Interviewer: The target is a bacterial luciferase-like domain-containing protein, with this sequence: MRFGIFYEHQLPRPWHEDSERQLIQDALDQVELADQLGIDYVWEVEHHFLEEYSHSSAPEVFLAACSQRTKNIRLGHGIILTAPHYNHPARTAERVAMLDLVSNGRVEFGSGESGSIAEMGGYHIDPPLKRPMWREGLEVALRCMTETPFPGYEGTYVSMPPRNVVPKPVQKPHPPLWVACSRRETILLAAQAGIGALTFAFIDPEEARTWVRDYEQTLADSCVPIGKAVNPQVACVTPMMLHRDERTAIARGLEGGNFFGYSLSHY

The starting binder is a nanobody, numbered sequentially along its chain: QLQLVESGGGLVQAGGSMRLSCAASGSVANYVMGWHRQAPGKQRELVAAIFLIRIHYDDSVKGRFTISRDNTKNTVYLQMNSLKVEDTAVYYCARGSMGSGGKTYWGQGTQVTVSS

A model of the two together, with the target as the first chain:
């Protein structure tokens, strides 16, 4: 069983002049210790405009800093937003590849369609279009990572002429792919796309088993890979870090899956 | 505020053994519990850490020191065997969170002196 830690970079008010610097420096120290403890993954969110909830708007920068203080821990986007309005897909490909190079091949490439109304509004994303935008952005980024030269692309949301996109990632054909899942139907989307399901819902062990079973069945029956490799993994959140008496539900429901811990501030 | 109180330090001859305890006023389960040390004129360094089933030891103490905890007593231990003069330091207990913006709490420290 593999374990991960998850960073939102939450910052409860009141804020002081040094609060953000201290938050980020403490997180770097924690990730270094996590690596020494043999924690398997660090996952970093991408959020915008969410104040106390998250100060993590440039997760690739934080993960790159982590890469230079660690040796073994995998550096996960949990997740980056791939709708082109957040970043042109070539920029996404360039940043993911660079992170993979500086980390000597420790990147996990998680993507998501989901943003809050504040995030989507700020970047002028029409909410009904977020899923097709996510998918097209991801597909173009993956082609930028894997094709030499990239032959150009004309689609609904992205138009790009032929270019040699550099650098390329260490990991071939690309880093392992994941998608953020908060509902059962998005677990099935991950399976249909042949990518890892990174779940953020707190669920009991029996429900978690059901989701894993449904993922595996859907992967077997109807997978059309979005990337050039399949990543057949499910990661679940454990509630054990919230309460002393909570059972570790994940160990029983996630045979062959990944598990990550995440702490909530109760101060 | 969480309180961490170390005990068990003192003077010991090289080759001897000593057990440090850290009593916490709150839970030690599901947190990173650690022992750090600071020798005169040196920076504080991590000695051992425990988180869930995972344990880390600094290379200088591996095989000689053992970290453990008793979650029902909210207590963390450091068993130190085959002590060397180089192990002389003030030993600090720490409780940290991993993930979202947790705070690290430190004890006041306990002196360990290893004589030749």
């Amino acid at each position: 069983m593999r374990f991960g830690i998850f960073y939102e970079h939450q910052l409860p008010r009141p804020w002081h002049e040094d609060s953000e610097r201290q938050l980020i420096q403490d997180a770097l120290d924690q990730v270094e210790l996590a690596d020494q403890l043999g924690i398997d993954y660090v996952w970093e969110v991408e959020h915008h405009f969410l104040e106390e909830y998250s100060h993590s708007s440039a997760p690739e920068v934080f993960l790159a800093a982590c890469s230079q203080r660690t040796k073994n821990i995998r550096l996960g986007h949990g997740i980056i937003l791939t709708a082109p309005h957040y970043n042109h897909p070539a920029r996404t490909a360039e940043r993911v590849a660079m992170l993979d190079l500086v980390s000597n091949g420790r990147v996990e490439f998680g993507s998501g369609e989901s943003g809050s109304i504040a995030e989507m509004g700020g970047y002028h994303i029409d909410p009904p279009l977020k899923r097709p935008m996510w998918r097209e952005g991801l597909e173009v980024a993956l082609r930028c990572m894997t094709e030499t030269p990239f032959p150009g692309y004309e689609g609904t949301y992205v138009s790009m002429p032929p270019r040699n996109v550099v650098p390329k990632p260490v990991q071939k054909p690309h880093p392992p792919l994941w998608v953020a899942c908060s509902r059962r139907e998005t677990i099935l989307l991950a399976a249909q796309a042949g990518i890892g399901a990174l779940t953020f819902a707190f669920i009991d062990p029996e429900e978690a088993r059901t989701w894993v079973r449904d993922y595996e069945q859907t992967l077997a029956d109807s997978c059309v890979p979005i990337g050039k490799a399949v990543n057949p993994q499910v990661a679940c959140v454990t509630p054990m870090m919230l309460h002393r008496d909570e059972r570790t539900a994940i160990a029983r429901g996630l045979e062959g899956g990944n598990f990550f811990g995440y702490s909530l501030s109760h101060y | 505020q969480l309180q961490l109180v170390e005990s068990g330090g003192g003077l010991v001859q090289a080759g001897g053994s000593m057990r440090l305890s850290c009593a916490a006023s709150g839970s030690v389960a599901n947190y990173v519990m650690g022992w750090h040390r600071q020798a005169p004129g040196k920076q504080r360094e991590l000695v051992a850490a425990i988180f869930l089933i995972r344990i880390h030891y600094d290379d200088s103490v591996k095989g000689r020191f053992t970290i453990s905890r008793d979650n029902t007593k909210n207590t963390v231990y450091l068993q130190m065997n085959s002590l060397k003069v180089e192990d002389t330091a003030v030993y600090y207990c720490a409780r940290g969170s991993m993930g979202s913006g947790g705070k690290t709490y430190w004890g006041q420290g306990t002196q360990v002196t290893v004589s030749s």

Designer: Every structure and every change in binding discussed here is a computed prediction, unconfirmed by measurement.

Interviewer: Does R54K, in the binder's CDR2, compromise binding relative to the starting design?

Designer: No, it's a predicted improvement. R54 rests against the target's F3, L37 and I39, hydrogen bonds to the backbone of G38 and forms a salt bridge with D40. With lysine the binder repositions, keeping F3, L37 and the hydrogen bond, and packing against G38 in place of I39. The salt bridge goes, so perhaps the slimmer tip fits well enough to outweigh it. This variant becomes the parent, the design that further swaps build on.

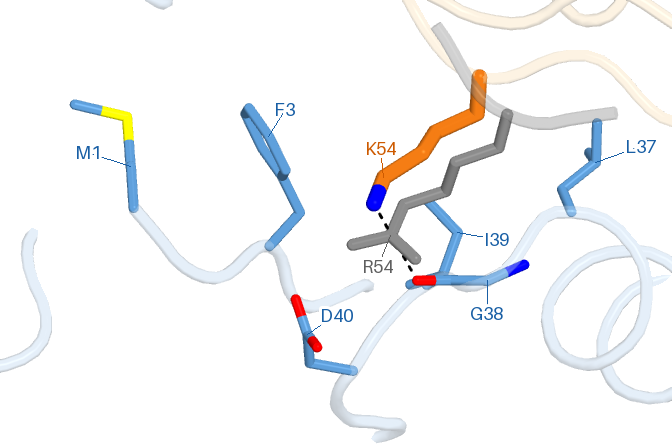
R54K beside target residues F3, L37, G38, I39 and D40, with the old side chain gray, the new one orange and the target's residues blue. Each close-up shows one of several predicted models, with close polar atoms joined by dashes; the description keeps to bonds found in a majority of the models.

Interviewer: What does N30S+F51M do to binding?

Designer: It sharply weakens predicted binding. In the parent, N30 in CDR1 contacts the target's M240, and F51 in CDR2 lies against the target's I39. The variant has no reliable placement on the target. Flexible methionine may be a poor substitute for a flat ring, but either swap could be responsible.

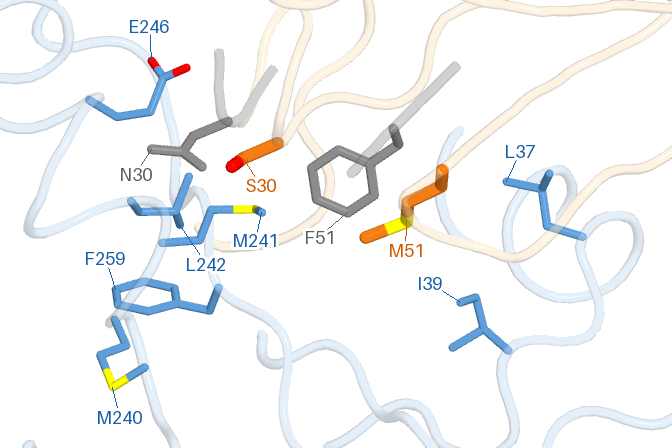
N30S+F51M, with target residues including L37, I39 and M240.

Interviewer: Is binding diminished in the L52K variant?

Designer: Yes, it is predicted to be, so the parent stays. L52 in CDR2 sits against the target's F3, whereas lysine meets the target's M241 in an altered pose. Binder residues V32, M98 and S100 gain contacts with the target's L37, I39 and Y7 respectively, but these don't compensate. Leucine probably suits the aromatic F3 better than a charged side chain does.

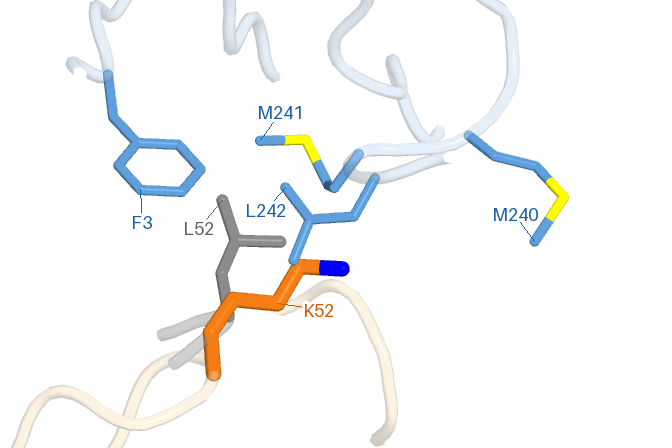
L52K, with target residues F3, M240, M241 and L242.

Interviewer: Does S100Y, in CDR3, compromise binding relative to the parent?

Designer: Yes, the prediction is that it does. Serine only grazes the target's F6, Y7 and Q30, while tyrosine leans on the target's Q10. The ring finds a partner, but its bulk may keep the loop from settling closely. The swap is dropped.

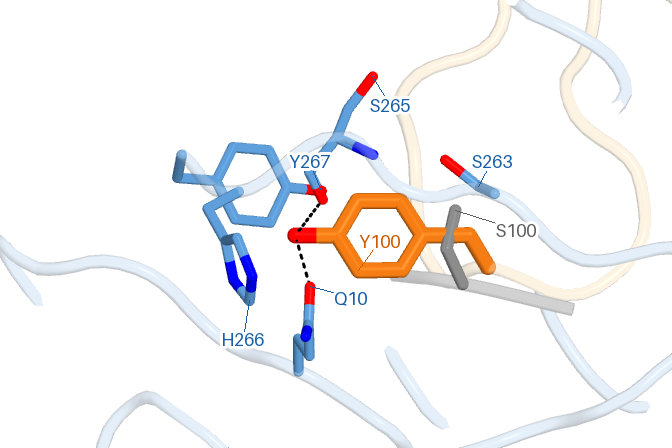
S100Y, with target residues Q10, S263, S265, H266 and Y267.

Interviewer: What does I53V do to binding?

Designer: Nothing notable; predicted binding holds steady. I53 in CDR2 just brushes the target's E246. The binder shifts and the shorter valine meets the target's F3, with no clear net benefit. The parent keeps isoleucine.

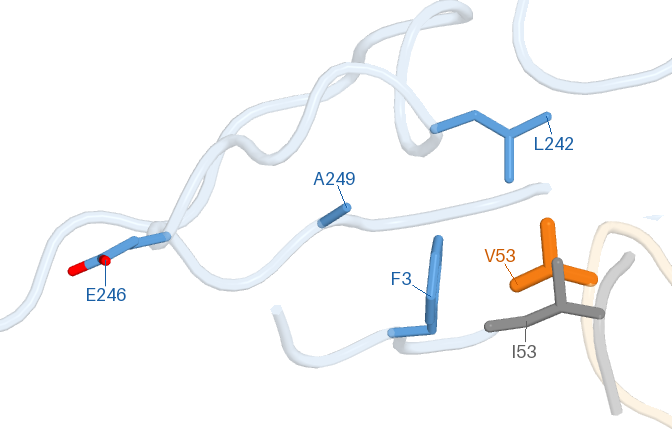
I53V, with target residues F3, L242, E246 and A249.

Interviewer: Is binding diminished with K54V?

Designer: Yes, greatly, according to the prediction. Lysine lies along the target's F3, L37 and G38 and hydrogen bonds to the G38 backbone. With valine, no convincing bound arrangement emerges. A short, branched side chain presumably lacks the reach, and it has no group to donate that bond. Lysine stays.

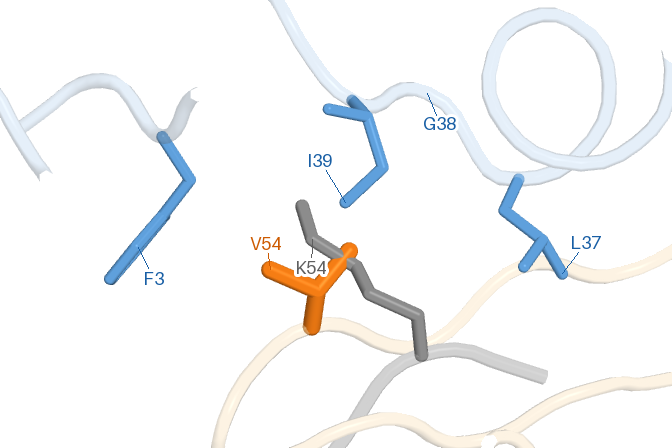
K54V, with target residues F3, L37, G38 and I39.

Interviewer: Does I55P compromise binding?

Designer: Yes, modelled binding suffers badly. I55 in CDR2 makes only glancing contact with the target's L37, yet the proline variant can't be placed with any certainty. So small a contact hardly explains that. Proline restricts the backbone and removes an amide hydrogen, so it may distort the stretch that positions the binder's K54.

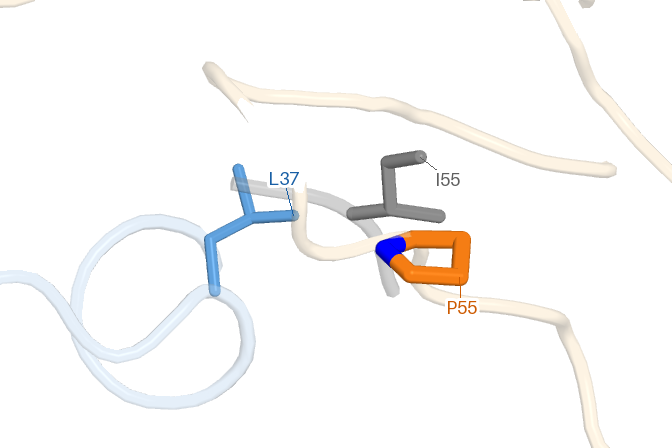
I55P, with target residue L37.

Interviewer: What does L52W+K54S do to binding?

Designer: It is predicted to weaken binding severely, leaving no dependable pose. Both CDR2 residues touch the target's F3 in the parent, and K54 also engages the target's L37 and G38. Serine may be too short, as valine seems to be, and tryptophan may be too large, but this variant can't separate the two effects. Neither swap is kept.

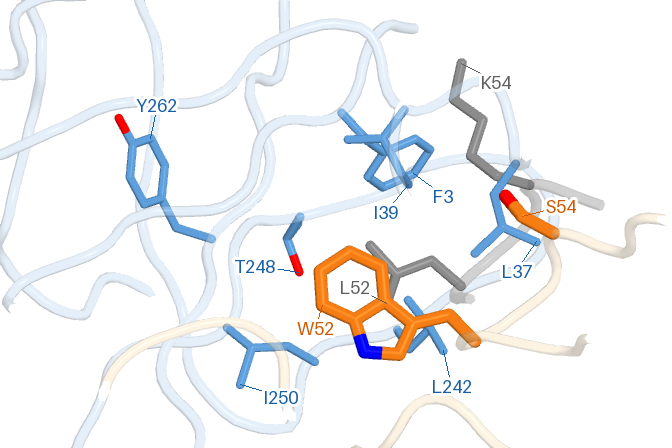
L52W+K54S, with target residues including F3, L37, I39 and L242.

Interviewer: Is binding diminished in the S100G variant?

Designer: No, it is predicted to be enhanced. Where serine skims the target's F6, Y7 and Q30, glycine makes a backbone hydrogen bond to that same Q30 as the pose adjusts. Having no side chain probably lets CDR3 bend and approach more closely, which would also fit the tyrosine result. The parent now carries R54K+S100G.

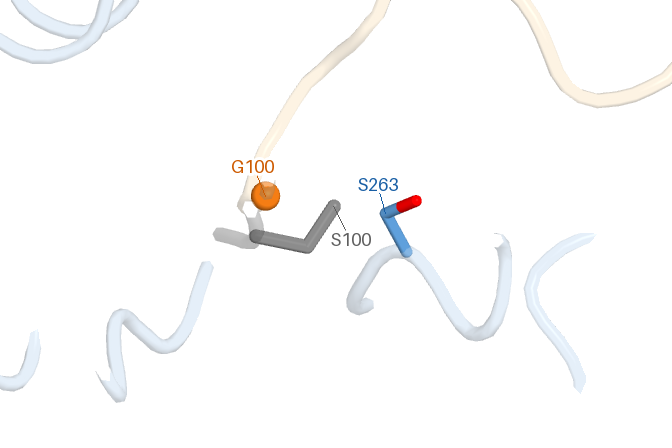
S100G, with target residue S263.

Interviewer: Does K54A compromise binding relative to this parent?

Designer: Yes, the computed loss is large, and the variant finds no well-defined position. In this parent K54 still rests against the target's F3, L37 and G38, though without the hydrogen bond. That suggests the packing of its long side chain matters in itself, and alanine's methyl group can't supply it.

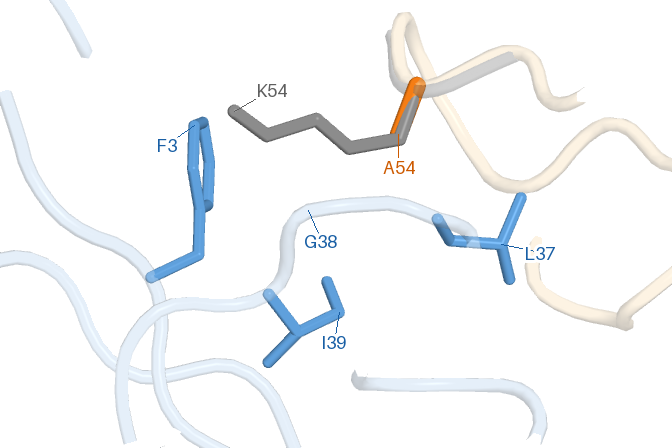
K54A, laid onto the parent's pose, with target residues F3, L37, G38 and I39.

Interviewer: What does M98H, in CDR3, do to binding?

Designer: It greatly weakens predicted binding. Methionine nestles among the target's I5, Q30, L33 and A34, and histidine retains only I5. The binder moves, and its G99 loses backbone hydrogen bonds to the target's Y7 and Q30, while its G100 loses the one to Q30. New contacts from the binder's V32 to the target's L37, and from its L46 and A49 to the target's L33, don't make up for this. A rigid, polar ring seems ill suited to this largely hydrophobic site between strand and helix. Methionine stays.

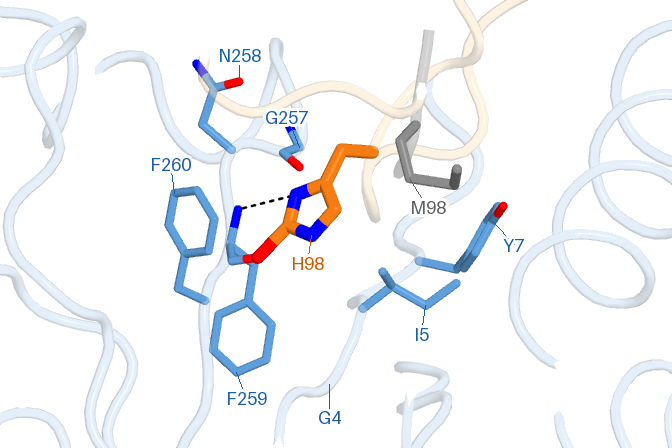
M98H, with target residues including I5, Y7, G257 and F260.

Interviewer: Is binding diminished with G96I+S97D?

Designer: No, it is strongly enhanced in the prediction. In CDR3, G96 has no consistent partner, whereas isoleucine presses against Q30 on the target's helix. Position 97 only grazes Q30, as either serine or aspartate. As the binder resettles, its V32 moves from the target's L33 to L37, and its A49 gains both leucines. Its I53 loses a contact with the target's F3, and its H56 loses a hydrogen bond to the target's Q36 backbone. The added isoleucine packing is a plausible cause, but the credit belongs to the pair, and both join the parent.

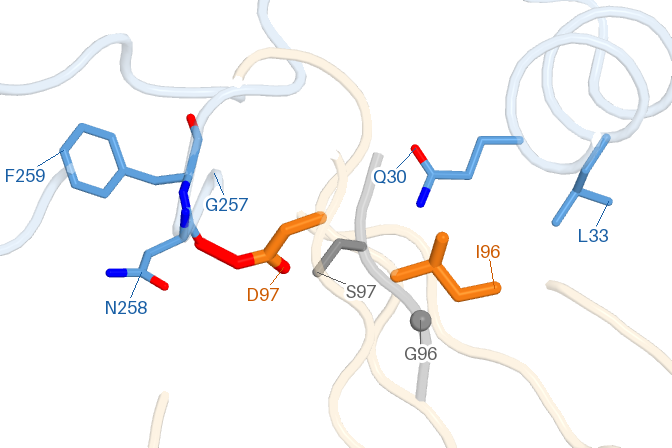
G96I+S97D, with target residues Q30, L33, G257, N258 and F259.

Interviewer: Does R95N+G100N compromise binding?

Designer: Yes, it is expected to, so the parent stands. Position 95 in CDR3 has no lasting target contact with either residue. In this parent, G100 makes backbone-to-backbone hydrogen bonds with the target's F6, E8 and H9. Asparagine keeps the F6 bond, bonds to the E8 backbone and touches E8 and Q10, but loses H9. The pose changes too: the binder's I96 slides from the target's Q30 to L33, and its G99 gains a backbone bond to Q30. A side chain at 100 may disturb the close backbone pairing, though R95N could also act through the loop's shape.

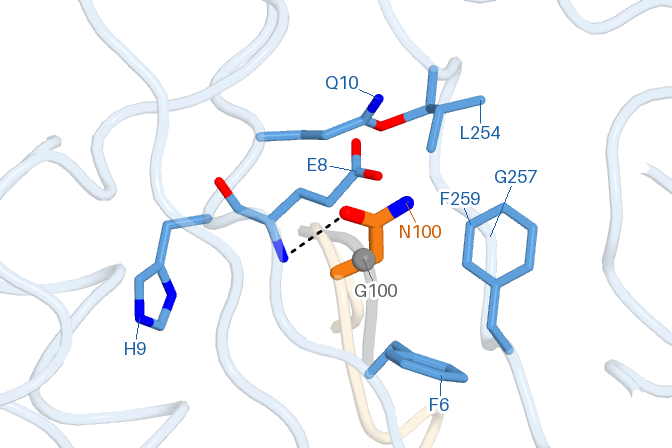
G100N, with target residues including F6, E8, H9 and Q10.

Interviewer: What does N30V+I96D do to binding?

Designer: Predicted binding falls steeply, and no trustworthy pose remains. In the parent, the binder's N30 meets the target's M240, and its I96 meets the target's Q30. Aspartate puts a charge where a hydrophobic side chain packs, which may be costly. However, both variants that replace N30 fare badly, each alongside another swap, so the blame can't be assigned.

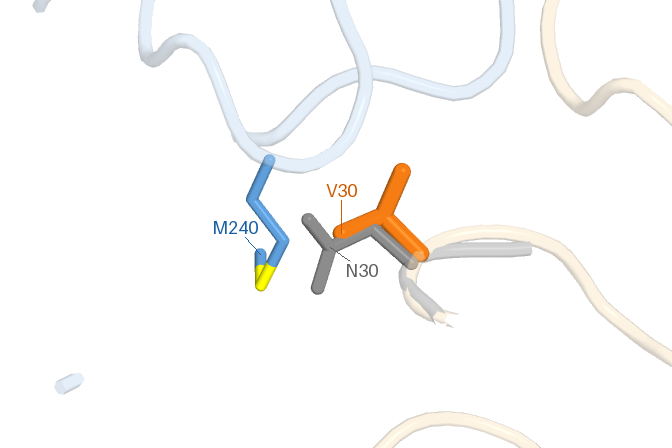
N30V, laid onto the parent's pose, with target residue M240.

Interviewer: Which variant comes out best overall?

Designer: R54K+G96I+S97D+S100G, which is predicted to bind far better than the start and has a confidently modelled interface. Its sequence is: QLQLVESGGGLVQAGGSMRLSCAASGSVANYVMGWHRQAPGKQRELVAAIFLIKIHYDDSVKGRFTISRDNTKNTVYLQMNSLKVEDTAVYYCARIDMGGGGKTYWGQGTQVTVSS

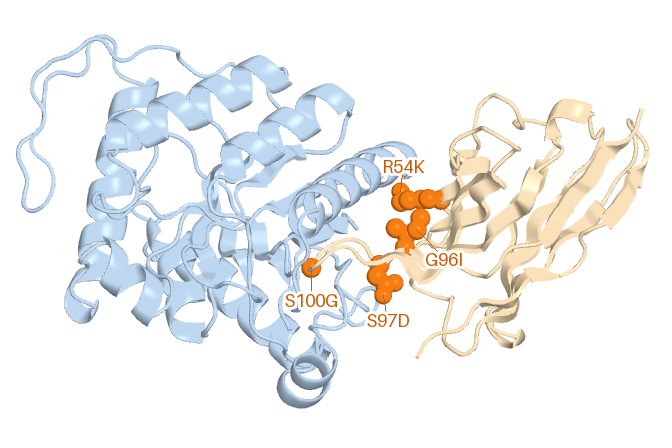
The whole final complex, with the target pale blue, the binder pale orange and the side chains that differ from the start as orange spheres.

Interviewer: What does this target want from a binder?

Designer: The predictions favor hydrophobic packing along the target's helix from Q30 to L37, with close backbone contact beside it. In CDR3, that means a flexible, nonpolar methionine at 98, the I96 and D97 pair, and glycines at 99 and 100, whose backbones bond to the target's F6 through H9. In CDR2, they favor leucine at 52 against the target's F3, and a long lysine at 54 against its L37 and G38. The binder's N30, V32, A49, F51, H56, G102 and framework L46 complete the interface, though no variant isolates their roles.

They disfavor short side chains at 54, lysine at 52, proline at 55, histidine at 98 and bulk at 100. Aspartate at 96 and replacements for N30 or F51 also look risky, though that evidence comes only from paired swaps.